Scientist: The target is endoribonuclease YbeY from a Planctomycetota bacterium.

Target sequence: MSEAPLFEVEVEIQDLQKTISIDSTSVEELVRFVLGRESHGGRIGICFVDDERITQLHGDFLGDQSATDVITFPLEKTVSRLLDGEIVISTETADRQAQERGWAPLREVHLYLIHGLLHLLGHDDIDVEGSEAMKRLQEAHLNAWIEFRGPLYD

Starting minibinder sequence: MLVEVILKANNGEVEAVEVKADEPGMEGHLLLLEMIARKTAKMYKGKVEVTLRLEKLAENKWKAKFKVYDLDDNGKVVSEEDLPFKPIV

Co-folded model of the target and the binder:
């Protein structure tokens, strides 16, 4: 296939943290880029939070009080190539992981966003094979994004 | 602990939103549920009410009510549907 169809994408962003400076326009562009590559559109909500809040949400919605990096809330009424859902991302977790790896914190945030989008697309990482496949897809999308926009994270 | 968002819409246009929390510090829960309710309402034609309620009954026991109600022109419930809402970590 030489061309991807155009899909309608709406992005809503709620920024509830102070750890990493988030540019709403860049986040929206990344979502459109990834969904375009996957031939999907949809209404995507993204909420950036700290560790305290994501831990509270993790415990209250899933019964697990441990910290996590990303929570994804799919809305299952997607009938066509339209995805609707919410993605909650801890920027404190992203900041710590980026520091350990010597990367810009925003790179890690974008990786978590791509991870959430892949969950909305129906990928899972329940077993080792699925986890390896998702990791490869995440990296492929991020690398394509870097190639498209140029050096963004250094 | 109880958090609840009740959202009424007509053809995807929000007409009313009521939010309730019985404890402080639930702003993230309410914001998330409101974002979900707004997106859910856009999936429906006509008059609807989206009710998203999460209630803690005991330390590790939760009750969730995630429903969409179809309404007639007078606001009376004519049918309901469960919203299968399963978060992924």
């Amino acid at each position: 296939m030489s061309e991807a169809p155009l899909f309608e994408v709406e992005v809503e962003i709620q920024d509830l943290q102070k750890t990493i400076s988030i540019d709403s326009t860049s986040v929206e562009e990344l979502v459109r880029f990834v969904l375009g590559r996957e031939s999907h559109g949809g209404r995507i909500g993204i909420c950036f939070v700290d560790d305290e809040r994501i831990t509270q949400l993790h415990g209250d919605f899933l019964g697990d009080q441990s910290a996590t990096d990303v929570i994804t809330f799919p809305l299952e009424k997607t009938v066509s190539r339209l995805l609707d859902g919410e993605i909650v991302i801890s920027t404190e977790t992203a900041d710590r992981q980026a520091q350990e790896r010597g990367w810009a914190p925003l790179r890690e945030v974008h990786l978590y966003l791509i991870h959430g989008l892949l969950h909305l697309l129906g990928h899972d990482d329940i077993d080792v094979e699925g986890s390896e496949a998702m990791k490869r897809l995440q990296e492929a999308h991020l690398n394509a994004w870097i190639e498209f926009r140029g050096p963004l994270y250094d | 602990m109880l958090v609840e968002v009740i959202l009424k819409a007509n053809n995807g246009e929000v007409e009313a939103v009521e939010v309730k929390a019985d404890e402080p510090g639930m702003e993230g829960h309410l914001l998330l549920l409101e974002m979900i309710a707004r997106k859910t309402a856009k999936m429906y034609k006509g008059k609807v009410e989206v009710t998203l309620r999460l209630e803690k009954l005991a330390e590790n026991k939760w009750k969730a009510k995630f429903k969409v109600y179809d309404l007639d022109d007078n606001g009376k419930v004519v049918s309901e549907e469960d919203l299968p809402f399963k978060p992924i970590v």

Colleague: All structures and effects on binding discussed here are computed predictions, not measurements.

Scientist: The first candidate is P84Q, in the binder's fifth strand, where proline rests against target E76. Is it a better binder, worse, or equivalent?

Colleague: Equivalent, by prediction. Glutamine only grazes target P74. Elsewhere, binder W62 gains a hydrogen bond to the backbone of target D60, and binder F66 meets target L75, without a net benefit. The starting design remains the current lead.

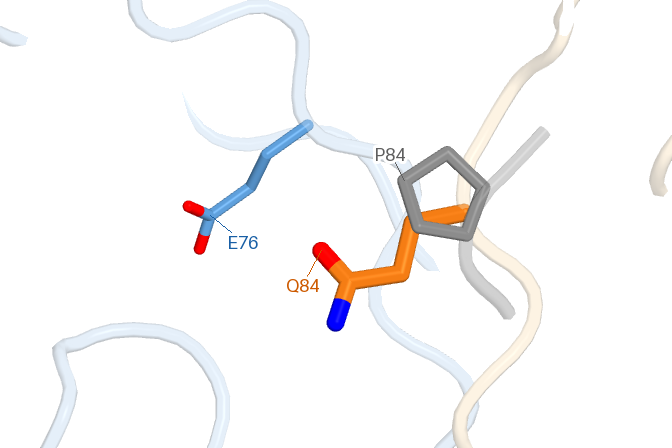
P84Q beside target E76, with the old side chain in gray, the new one in orange and target residues in blue. The close-ups each come from a single predicted structure, whose polar contacts are dashed; the text goes by what most predictions agree on, which may be fewer bonds.

Scientist: Binder K86, in a loop, just brushes target T72 and P74. Does K86R make the binder stickier?

Colleague: No, it is predicted to be about equally sticky. Arginine keeps the positive charge and the same faint contacts, so the target probably sees little difference. Lysine stays.

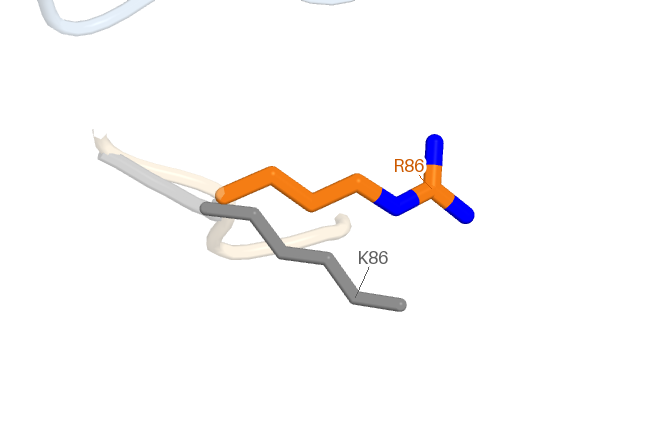
K86R, with no target residue near enough to be drawn.

Scientist: Binder L54, in the third strand, lies against target D60 and F61. Quick check on L54P: gain, loss, or wash?

Colleague: A large predicted gain, making this the current lead. Proline keeps only the D60 contact, and the binder shifts. Binder L32 reaches target R53, binder I36 meets target F61, and binder K56 hydrogen-bonds to target Q65, while binder H29 and L31 lose contacts. Proline restricts the backbone and may favor a better seating, but the contacts alone don't explain so large an effect.

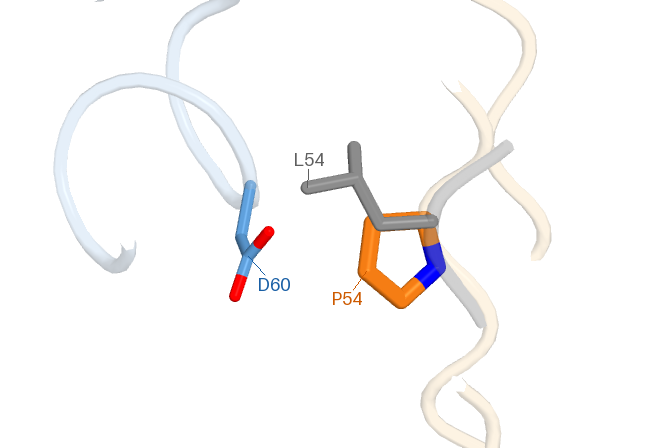
L54P beside target D60, with the old binder overlaid on the new pose.

Scientist: In the current lead, binder F66 in the fourth strand touches target D60 and F61. After F66L, how well does it bind?

Colleague: Probably far less well, so phenylalanine stays. Leucine has no consistent target contact and the pose moves. Binder I36 leaves target F61, and binder K39 loses its salt bridge to target E12, despite some new contacts along that helix. The larger aromatic ring may be needed to support this arrangement.

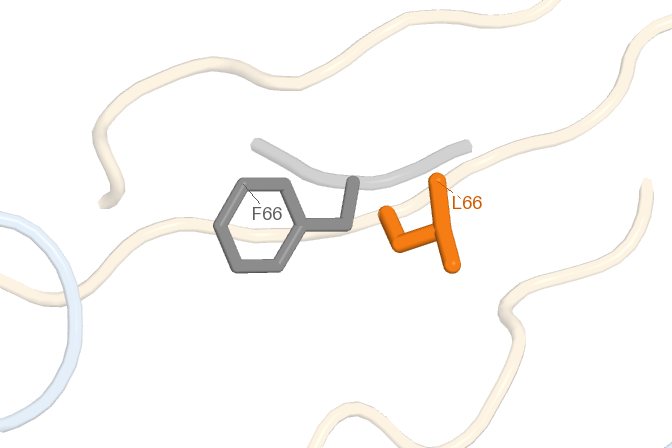
L54P's successor candidate F66L, with the old binder overlaid on the new pose and no target residue near enough to be drawn.

Scientist: Binder L31, in the first helix, makes glancing contact with target L16. With L31K, would the complex be more or less stable?

Colleague: Less stable in the model, so leucine is kept. Lysine only skims target Q14, and binder F85 loses contact with target P74. A charge with no partner may suit this edge less than a hydrophobic group does, though such faint contacts explain little.

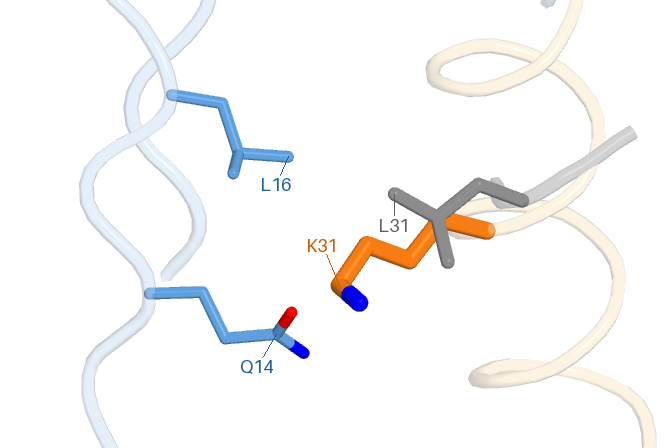
L31K with target Q14 and L16.

Scientist: Binder P84 has no lasting target contact in the current lead. Is P84V deleterious to binding?

Colleague: No, it is predicted to be advantageous, and it becomes the current lead. Valine forms a backbone-to-backbone hydrogen bond with target E76. The pose shifts, and the backbones of binder G28 and H29 bond to target D60, while binder L32 leaves target R53 and L57. Replacing proline frees a backbone NH, but glutamine did that without benefit. Valine's preference for strands may matter, as may L54P, which the glutamine candidate lacked.

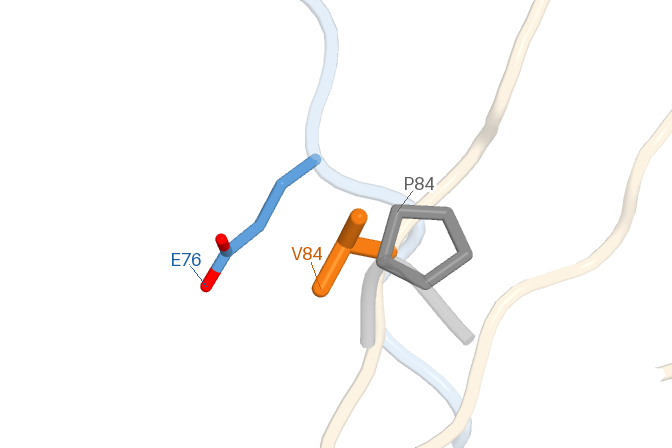
P84V beside target E76.

Scientist: Binder M43, in the first helix, leans on target R43. How does M43Y rate: better, worse, or equivalent?

Colleague: Equivalent in the predictions, so it isn't adopted. Tyrosine keeps the contact with target R43 and also reaches target E10. These charged residues probably form an exposed rim, where covering extra surface earns little.

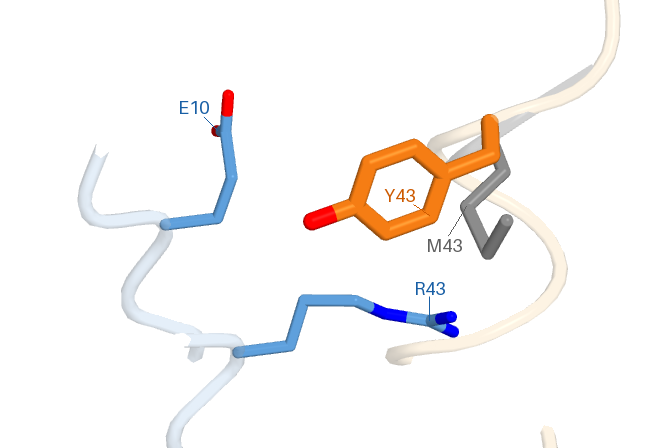
M43Y with target E10 and R43.

Scientist: Binder M26, in the loop before that helix, hardly touches target D60. Does M26Q make the binder stickier?

Colleague: Yes, it is predicted to be stickier, and this is now the current lead. Glutamine is just as marginal a contact, but binder H29 trades a hydrogen bond to the side chain of target D60 for one to its backbone. Binder K39 also loses a close, like-charge approach to target R43. The benefit looks indirect, perhaps from a polar residue helping the start of the helix settle.

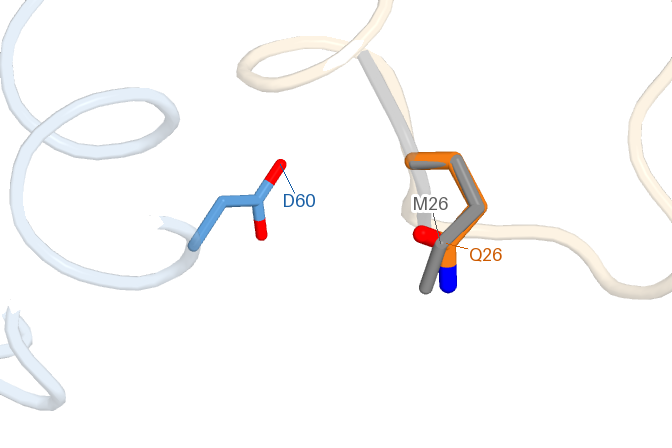
M26Q beside target D60.

Scientist: Binder W62, in the fourth strand, sits against target F61 and hydrogen-bonds to its backbone. Is W62K a gain, a loss, or a wash?

Colleague: A large predicted loss, so tryptophan remains. Lysine makes no dependable target contact. Binder H29 loses its bond to the backbone of target D60, and binder M35 and I36 lose hydrophobic contacts, although binder F85 and K86 now engage target P74. Tryptophan offers a broad ring and a hydrogen-bond donor in one rigid group, which flexible lysine probably cannot imitate.

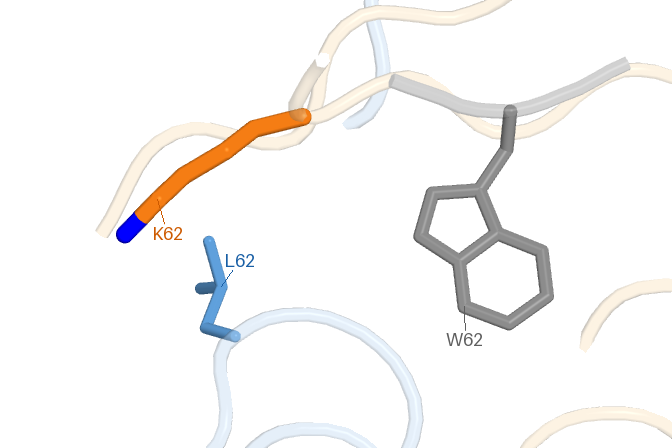
W62K near target L62, with the old binder overlaid on the new pose.

Scientist: Back to binder M43 and its contact with target R43. How well does the binder hold on after M43E?

Colleague: Probably about as well as before, and methionine stays. Glutamate forms a salt bridge with target R43, but binder K39 again comes close to that positive charge. Exposed salt bridges often give little because water competes for both partners. Together with the tyrosine result, this suggests a tolerant position.

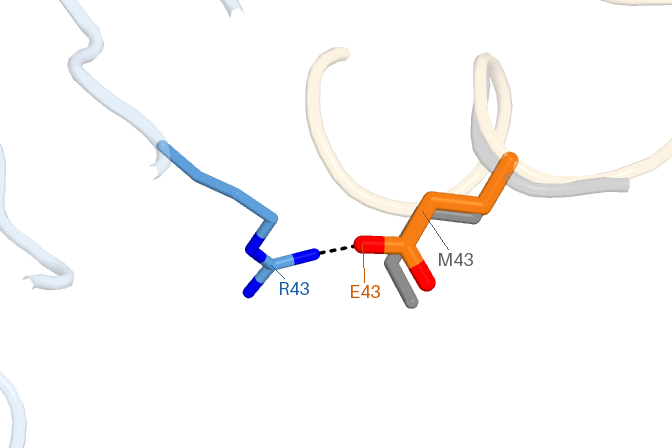
M43E beside target R43.

Scientist: Binder F85, in the fifth strand, nestles among target F61, F73 and L75. Would F85Y make the complex more or less stable?

Colleague: Much less stable, as modelled, so it is dropped. Tyrosine hydrogen-bonds to target D84 and touches target F73, P74, L75 and G85, but leaves target F61. Binder M35 loses target I46, and binder I36 loses target L75. Satisfying the hydroxyl seems to pull the ring out of place in a hydrophobic cluster, at a cost the new bond doesn't repay.

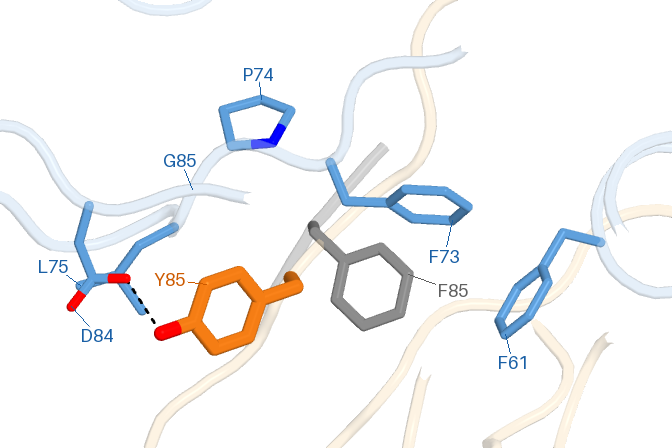
F85Y with target F61, F73, P74, L75, D84 and G85.

Scientist: The binder's C-terminal V89 contacts target H58, L62 and T68. Is the substitution V89A harmful to binding?

Colleague: No, it is predicted to be neutral, and valine is retained. Alanine keeps only the contact with target H58. Chain ends are often mobile, which may be why the lost contacts matter so little.

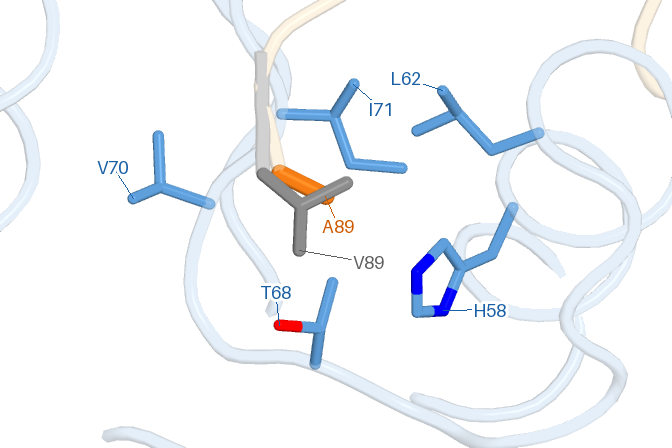
V89A with target H58, L62, T68, V70 and I71.

Scientist: Binder G28, near the start of the first helix, hydrogen-bonds through its backbone to target D60. Is G28R better, worse, or equivalent?

Colleague: Far worse, by prediction, so glycine stays. Arginine makes a salt bridge with target D60, but the backbone bond disappears. Binder H29 also loses its bond to that residue's backbone, and binder E27 leaves target Q56. A side chain here probably keeps the helix from approaching closely, even with a complementary charge.

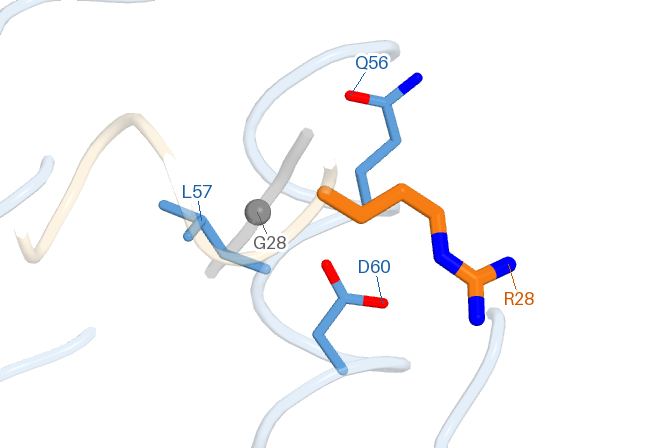
G28R with target Q56, L57 and D60.

Scientist: Binder M35, midway along that helix, lies on target I46, C47, E86 and V88. Is the binder stickier with M35K?

Colleague: No, it is expected to be less sticky, and methionine is kept. Lysine forms a salt bridge with target E86 and touches target G45 and C47, but gives up target I46 and V88. Binder I36, R38 and K39 lose contacts too. This largely nonpolar patch of sheet seems to prefer hydrophobic cover to an added charge.

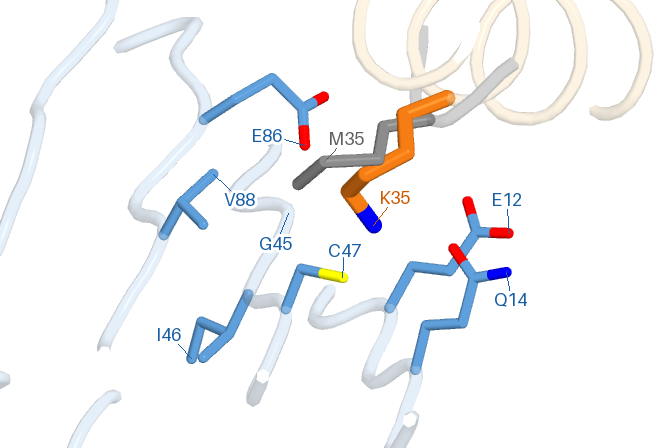
M35K with target E12, Q14, G45, I46, C47, E86 and V88.

Scientist: Binder K86 still only skims target T72 and P74. Quick check on K86N: gain, loss, or wash?

Colleague: A predicted wash, leaving the current lead unchanged. Asparagine makes the same light contacts. Since lysine, arginine and asparagine behave alike, neither length nor positive charge appears important here.

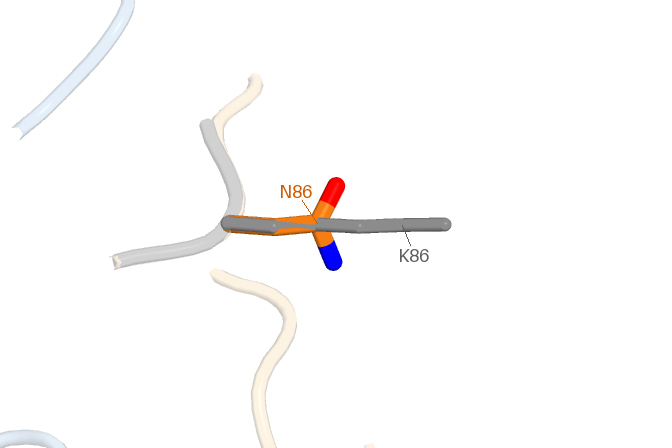
K86N, with no target residue within drawing range.

Scientist: Return to binder G28, with its backbone bond to target D60. After G28A, how well does it bind?

Colleague: Probably far less well, so glycine is kept. Alanine touches target Q56, L57 and D60, but the backbones of binder residues 28 and 29 no longer bond to D60, and binder E27 leaves Q56. As with arginine, crowding is the likely cause. Alanine usually favors helices, yet even a methyl group seems too much here.

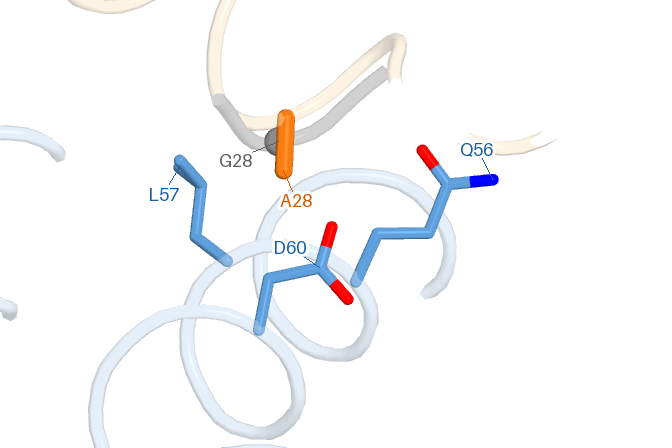
G28A with target Q56, L57 and D60.

Scientist: Binder K63, in the fourth strand, has no regular contact with the target. Would K63R leave the complex more or less stable?

Colleague: Less stable in the predictions, so lysine stays. Arginine makes no consistent contact either. Binder H29 loses a hydrogen bond to target D60 and binder K39 has less contact with target E86, while binder P54 gains target F61. The contacts don't reveal how this conservative substitution causes those changes.

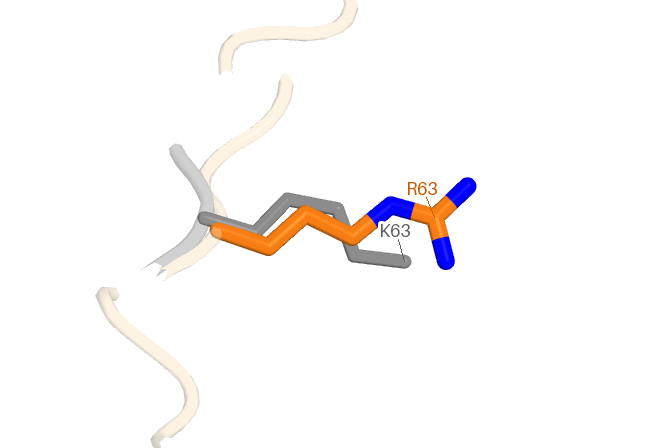
K63R, with no target residue close enough to be shown.

Scientist: Which design comes out best overall?

Colleague: The one combining L54P, P84V and M26Q. It is predicted to bind far better than the start, and its modelled interface is confident.

Its sequence is: MLVEVILKANNGEVEAVEVKADEPGQEGHLLLLEMIARKTAKMYKGKVEVTLRPEKLAENKWKAKFKVYDLDDNGKVVSEEDLVFKPIV

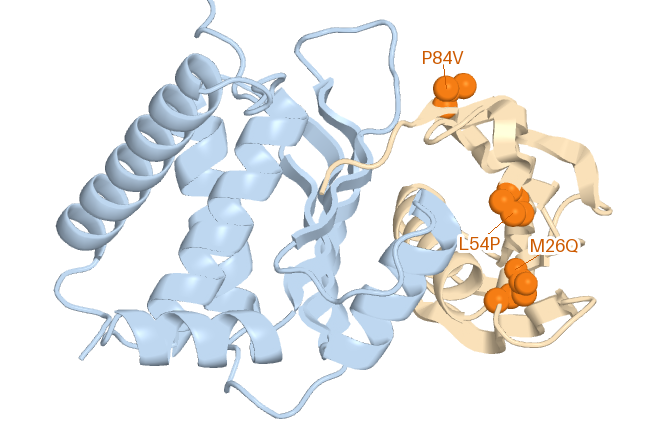
The whole final complex, with the target in pale blue, the binder in pale orange and the side chains that differ from the start as orange spheres.

Scientist: So what does this target want from a binder?

Colleague: The predictions favor hydrophobic cover for target F61, F73 and L75, supplied by binder L32, I36, W62 and F85, with binder M35 on the neighboring sheet. They favor keeping tryptophan at binder position 62 and phenylalanine at 66 and 85.

They also favor close backbone contacts. Glycine at binder position 28 lets the helix bond to target D60, while binder V84 and I88 pair with the backbones of target E76 and T72. Binder K39 and K42 complement the acidic target residues E12, D84 and E86, although no substitution tests I88, K39 or K42 directly. Binder P54 and Q26 appear to help indirectly, and positions 43, 86 and 89 tolerate the changes tried.

In the binder, the predictions argue against a side chain at 28, lysine at 31, 35 or 62, a hydroxyl at 85 and arginine at 63. None of the salt bridges made by a substituted residue improves predicted binding, so preserving the hydrophobic fit and backbone hydrogen bonds comes first.